User: Which surface of the target does this antibody Fv cover? The target is an XRE-family transcriptional regulator from Beijerinckia, possibly a single domain of it: MIINFPEIDPADRAVGLRVRKWREKRGMSLAELAAALHLTRSEMIRAEDGRAHLSATQLYAATLHLHIPMRLLFEDYEMR
The starting heavy (HC) and light (LC) variable domains are: VH: EVQLVESGGGLVQPGKSLKLSCEASGFTFSDSYMHWVRQAPGRGLESVAYINPNGKNIKYADAVKGRFTVSRDNAKNLLFLQMNILKSEDTAMYYCARGMTTLDYWGQGTMVTVSS VL: DIQMTQSPSSLPASLGDRVTINCQASQDIEGLVNWYQQKPGKAPKLLIYYGDSLQDGVPSRFSGSGSGRDSSFTISSLESEDIGSYYCQQGDELLGTFGPGTKLEIK

Reply: It covers a positively charged helical stretch bearing Arg18, Lys21, Trp22, Lys25 and Arg26, plus a nearby patch from His67 to Leu72. Numbering is sequential along each chain, and residues without HC or LC belong to the target. All structures and binding effects here come from a computer model's assessment of the interface, not from measurement.

User: What happens with HC Met100 to Glu, LC Leu32 to Tyr and LC Gly91 to Gln?

Reply: This variant greatly underperforms the starting design, our baseline, in silico. Originally HC Met100 rests against Arg26 and His67, LC Leu32 against Trp22, Pro69 and Leu72, and the LC Gly91 backbone hydrogen-bonds to Arg26. Added charge or bulk may disturb that fit, but the variant cannot be placed reliably.

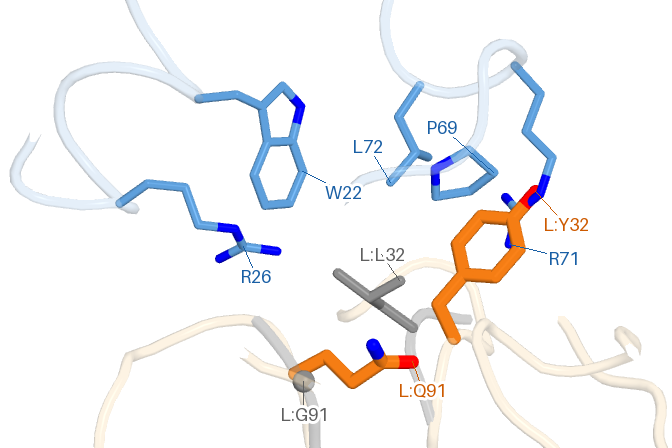
LC Leu32 to Tyr and LC Gly91 to Gln are overlaid on the baseline pose near Trp22, Arg26 and Pro69, with old side chains gray, new ones orange and target residues blue. Each close-up shows one of several predicted models, with close polar atoms joined by dashes; the description keeps to bonds found in a majority of the models.

User: And HC Tyr33 to Ile alone?

Reply: It is predicted to bind more weakly. The tyrosine lies against His67, but the isoleucine's contacts are uncertain, leaving the cause open.

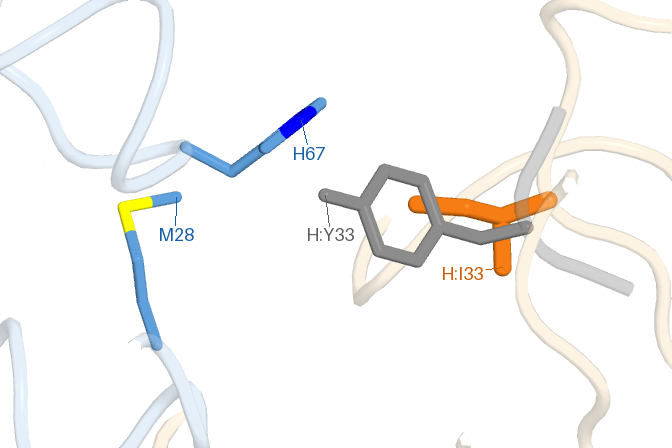
HC Tyr33 to Ile is shown with Met28 and His67.

User: How about HC Tyr33 to Lys, HC Thr101 to Leu and LC Tyr50 to Asp?

Reply: The modelled interaction gets much weaker, with no dependable binding geometry. In the baseline, HC Tyr33 touches His67, HC Thr101 touches Arg26, and LC Tyr50 lies along His67, Ile68 and Pro69. Aspartate probably cannot cover that loop, though the three effects are inseparable.

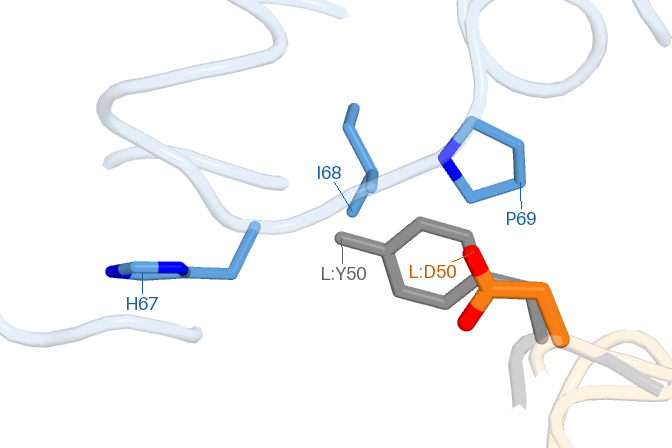
LC Tyr50 to Asp is shown with His67, Ile68 and Pro69.

User: What does HC Tyr33 to Gly do?

Reply: Predicted binding is about unchanged. Glycine gives up the His67 contact, so that contact seems dispensable, and its loss alone would not explain the isoleucine result.

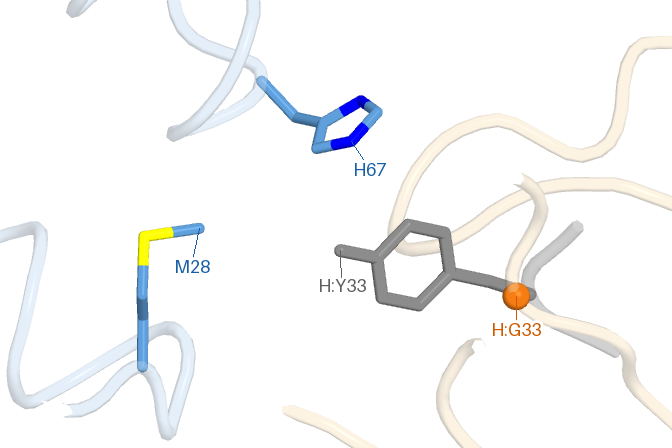
HC Tyr33 to Gly appears beside Met28 and His67.

User: And LC Tyr50 to Leu?

Reply: That one is predicted to bind far more weakly. Besides covering the loop, the tyrosine hydrogen-bonds to the backbones of His67 and Ile68, while its own backbone bonds to Arg71. Leucine's placement is uncertain, but it lacks both ring and hydroxyl, suggesting that hydrophobicity alone is insufficient.

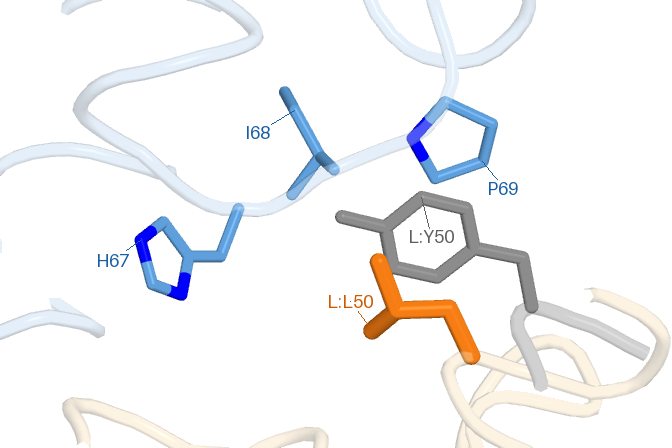
LC Tyr50 to Leu appears beside His67, Ile68 and Pro69.

User: What about LC Glu30 to Val, LC Leu32 to Phe and LC Asp92 to Gly?

Reply: The combination underperforms in silico. It removes the acids behind salt bridges from LC Glu30 to Arg18 and Lys21, and from LC Asp92 to Lys25, while enlarging the side chain against Trp22. Any of these could matter, and the new contacts are unresolved.

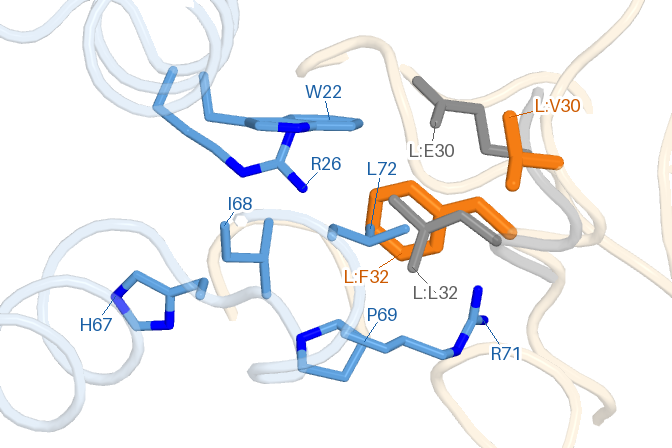
LC Glu30 to Val and LC Leu32 to Phe are overlaid on the baseline pose near Trp22, Pro69 and Arg71.

User: Suppose we combine HC Tyr33 to Gly, LC Gly91 to Leu and LC Asp92 to Glu?

Reply: Predicted binding becomes much weaker. The HC mutation is neutral alone, so suspicion falls on the LC pair, whose backbones originally bond to Arg26. The longer side chains might displace that loop, although no trustworthy pose shows it.

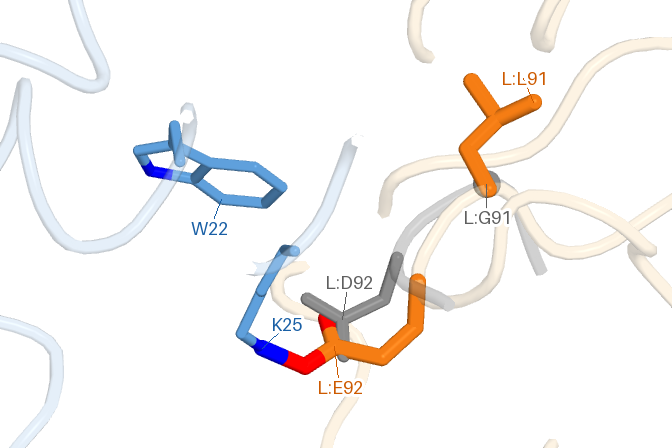
LC Asp92 to Glu and LC Gly91 to Leu are shown with Trp22 and Lys25.

User: How do HC Met100 to Asp, HC Thr101 to Ser and LC Glu30 to Ile fare?

Reply: They underperform badly in silico, and the pose is unreliable. Both HC side chains that meet Arg26 shrink, and isoleucine cannot form salt bridges with Arg18 or Lys21. Packing and charge pairing may both suffer.

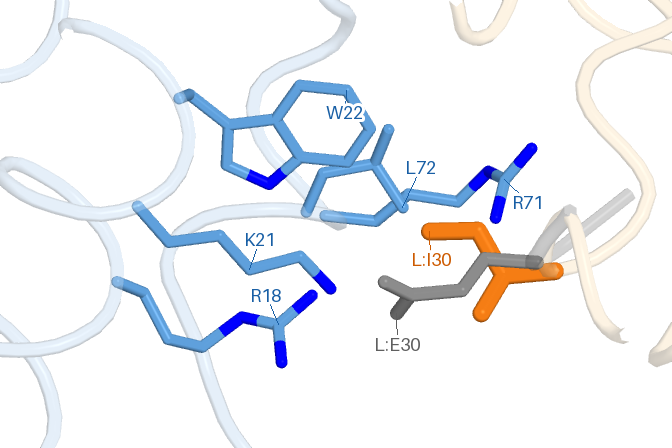
LC Glu30 to Ile is overlaid on the baseline pose near Arg18, Lys21 and Arg71.

User: And HC Tyr33 to Phe?

Reply: The modelled interaction holds about level. Phenylalanine meets His67 as tyrosine does, so the hydroxyl appears unnecessary.

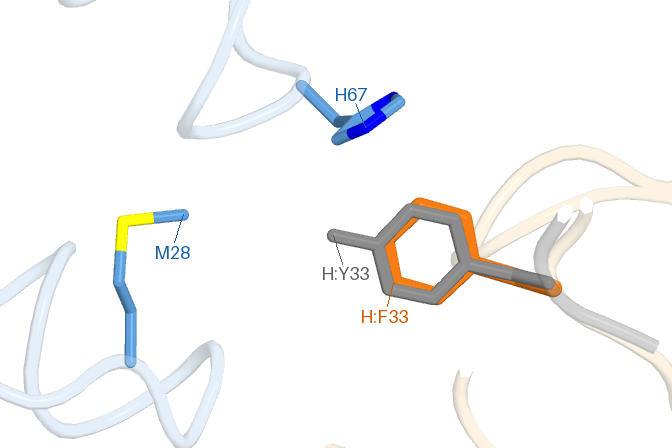
HC Tyr33 to Phe is drawn with Met28 and His67.

User: What about HC Gly55 to Ser, LC Gly91 to Thr and LC Asp92 to Tyr?

Reply: This variant outperforms in silico and becomes the baseline. LC Tyr92 trades the Lys25 salt bridge for packing against Trp22 and Lys25, and both LC positions keep their backbone bonds to Arg26. HC Ser55 makes no lasting contact, and HC Asn57 loses its hydrogen bond to the Gly27 backbone. An aromatic ring plausibly suits tryptophan and lysine's hydrocarbon stem, but no mutation can be credited individually.

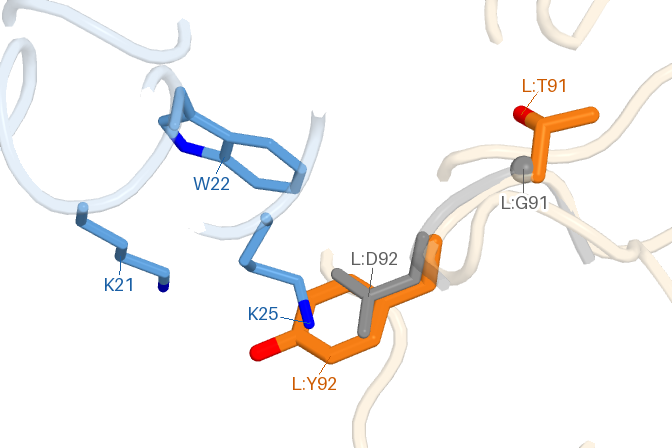
LC Asp92 to Tyr and LC Gly91 to Thr are drawn with Lys21, Trp22 and Lys25.

User: From there, what do HC Asn57 to Leu, HC Thr101 to Ser and LC Leu94 to Thr do?

Reply: The modelled interaction weakens sharply. HC Asn57 only grazes the target in this baseline, whereas HC Thr101 and LC Leu94 sit against Arg26. Trimming them may leave the arginine less supported, though the new arrangement is uncertain.

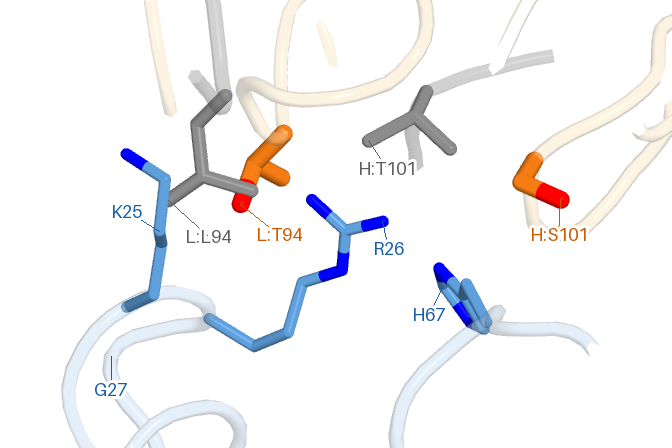
LC Leu94 to Thr and HC Thr101 to Ser are shown near Lys25, Arg26 and His67.

User: And HC Thr102 to Asn?

Reply: It is predicted to bind much more tightly, and is carried forward as the baseline. Neither residue touches the target consistently, so contacts do not explain the gain. An effect on the shape of the HC CDR3 loop is only a guess.

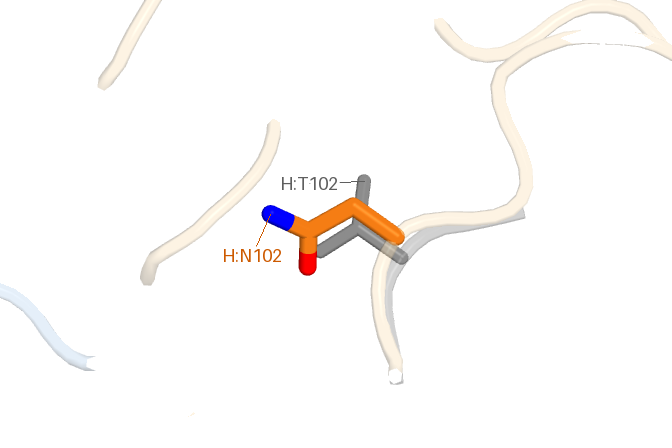
HC Thr102 to Asn is shown with no target residue close enough to draw.

User: What about HC Asn57 to Arg, LC Thr91 to Asn and LC Tyr92 to Gly?

Reply: The variant falls far below the baseline in silico. HC Arg57 gains a hydrogen bond to the Gly27 backbone and LC Asn91 keeps the bond to Arg26, but LC Gly92 hardly reaches Trp22, Lys25 or Arg26. Losing the ring is a likely contributor.

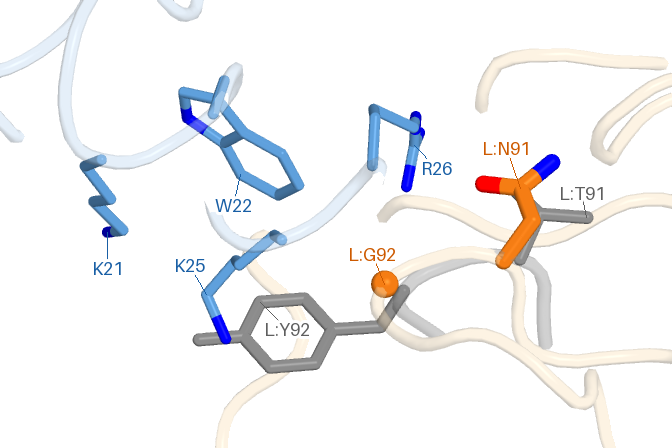
LC Tyr92 to Gly and LC Thr91 to Asn are shown with Trp22, Lys25 and Arg26.

User: How does HC Met100 to Leu compare?

Reply: Weaker binding is predicted. Leucine still meets Arg26 and His67, but the LC Tyr50 backbone loses its bond to Arg71. Perhaps flexible, unbranched methionine lets the whole interface settle better.

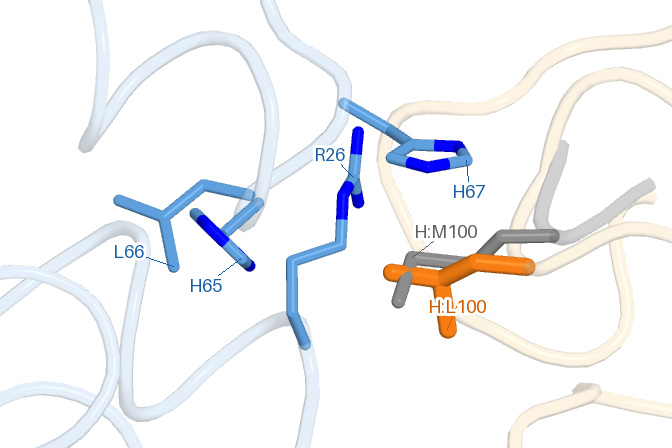
HC Met100 to Leu appears with Arg26, Leu66 and His67.

User: And HC Met100 to Leu together with LC Leu32 to Ile and LC Tyr92 to Asn?

Reply: Here the modelled interaction gets far weaker. HC Leu100 adds contact with Leu66, LC Ile32 keeps the same partners, and the bond from LC Tyr50 to Arg71 again disappears. LC Asn92 hydrogen-bonds to Lys25 but gives up packing against it and Trp22, which may help explain the larger drop.

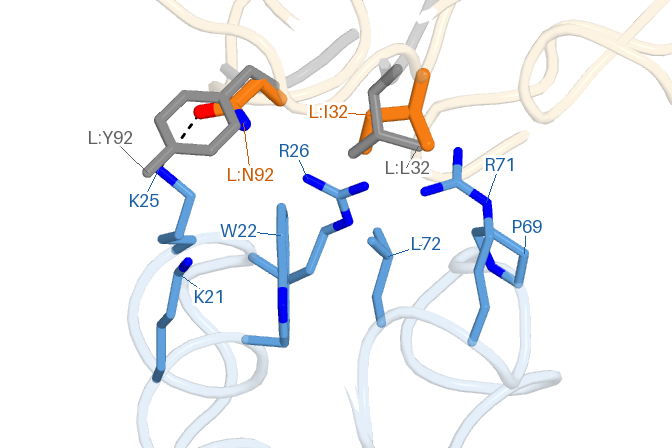
LC Leu32 to Ile and LC Tyr92 to Asn appear with Trp22, Lys25 and Pro69.

User: What does HC Tyr33 to Trp do?

Reply: It underperforms in silico. The tyrosine now only brushes Met28 and His67, and tryptophan merely skims Arg26 instead. Such faint contacts do not explain the decline.

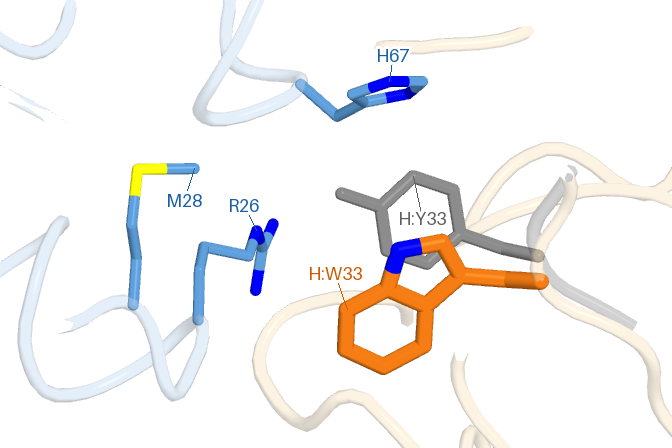
HC Tyr33 to Trp is drawn with Arg26, Met28 and His67.

User: How about HC Ser55 to Gly, LC Ser53 to Thr and LC Leu94 to Asn?

Reply: This set is predicted to bind more weakly. HC position 55 and LC position 53 have no persistent target contact before or after. LC Asn94 stays against Arg26 and adds hydrogen bonds to it, while LC Tyr50 loses its bond to Arg71. Polar bonds may not repay the cost of shedding water, though that is not isolated here.

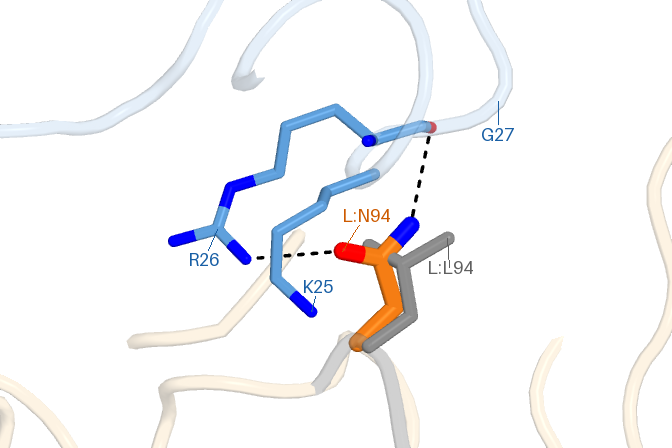
LC Leu94 to Asn is drawn with Lys25, Arg26 and Gly27.

User: And HC Tyr33 to Ile on this baseline?

Reply: The modelled interaction gets weaker again. The light touch on Met28 and His67 goes, as does the bond from LC Tyr50 to Arg71. Since glycine is tolerated in the starting design, isoleucine's branched shape may matter more than the missing ring.

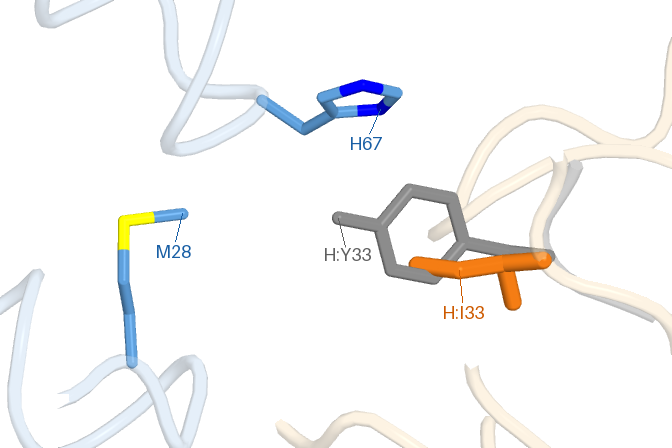
HC Tyr33 to Ile is shown beside Met28 and His67.

User: Which design comes out best, and what does this target want?

Reply: The best carries HC Gly55 to Ser, HC Thr102 to Asn, LC Gly91 to Thr and LC Asp92 to Tyr. It is predicted to bind much more tightly than the start, with moderate confidence in the interface. Its sequences are: VH: EVQLVESGGGLVQPGKSLKLSCEASGFTFSDSYMHWVRQAPGRGLESVAYINPNSKNIKYADAVKGRFTVSRDNAKNLLFLQMNILKSEDTAMYYCARGMTNLDYWGQGTMVTVSS VL: DIQMTQSPSSLPASLGDRVTINCQASQDIEGLVNWYQQKPGKAPKLLIYYGDSLQDGVPSRFSGSGSGRDSSFTISSLESEDIGSYYCQQTYELLGTFGPGTKLEIK

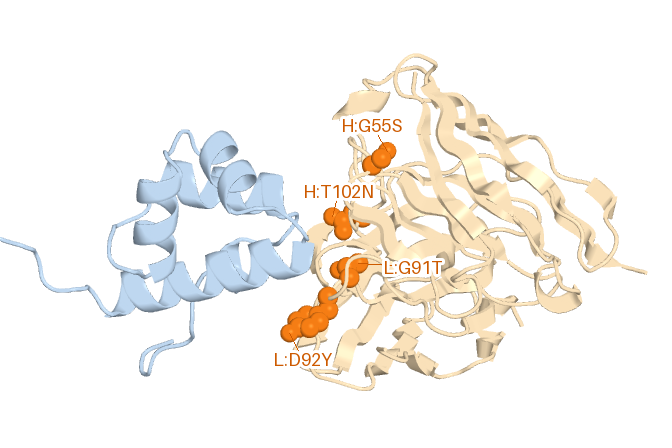
The final complex has the target in pale blue, the binder in pale orange and the mutated side chains as orange spheres.

The predictions favor an interface carried mostly by the LC, with acids at Glu30 and Glu93 facing Arg18, Lys21 and Lys25, and tyrosine at position 50 covering the His67 loop. Around Trp22, the best design places LC Leu32 and the ring of LC Tyr92. Arg26 is held by the backbones of LC Thr91 and Tyr92 and flanked by LC Leu94 and HC Met100. Asparagine is preferred at HC position 102, for reasons unknown.

The clearest things to avoid are leucine at LC position 50 or HC position 100, and isoleucine or tryptophan at HC position 33. Removing the acid at LC position 30 or the ring at LC position 92 also looks unfavorable, though that evidence comes only from combined mutations.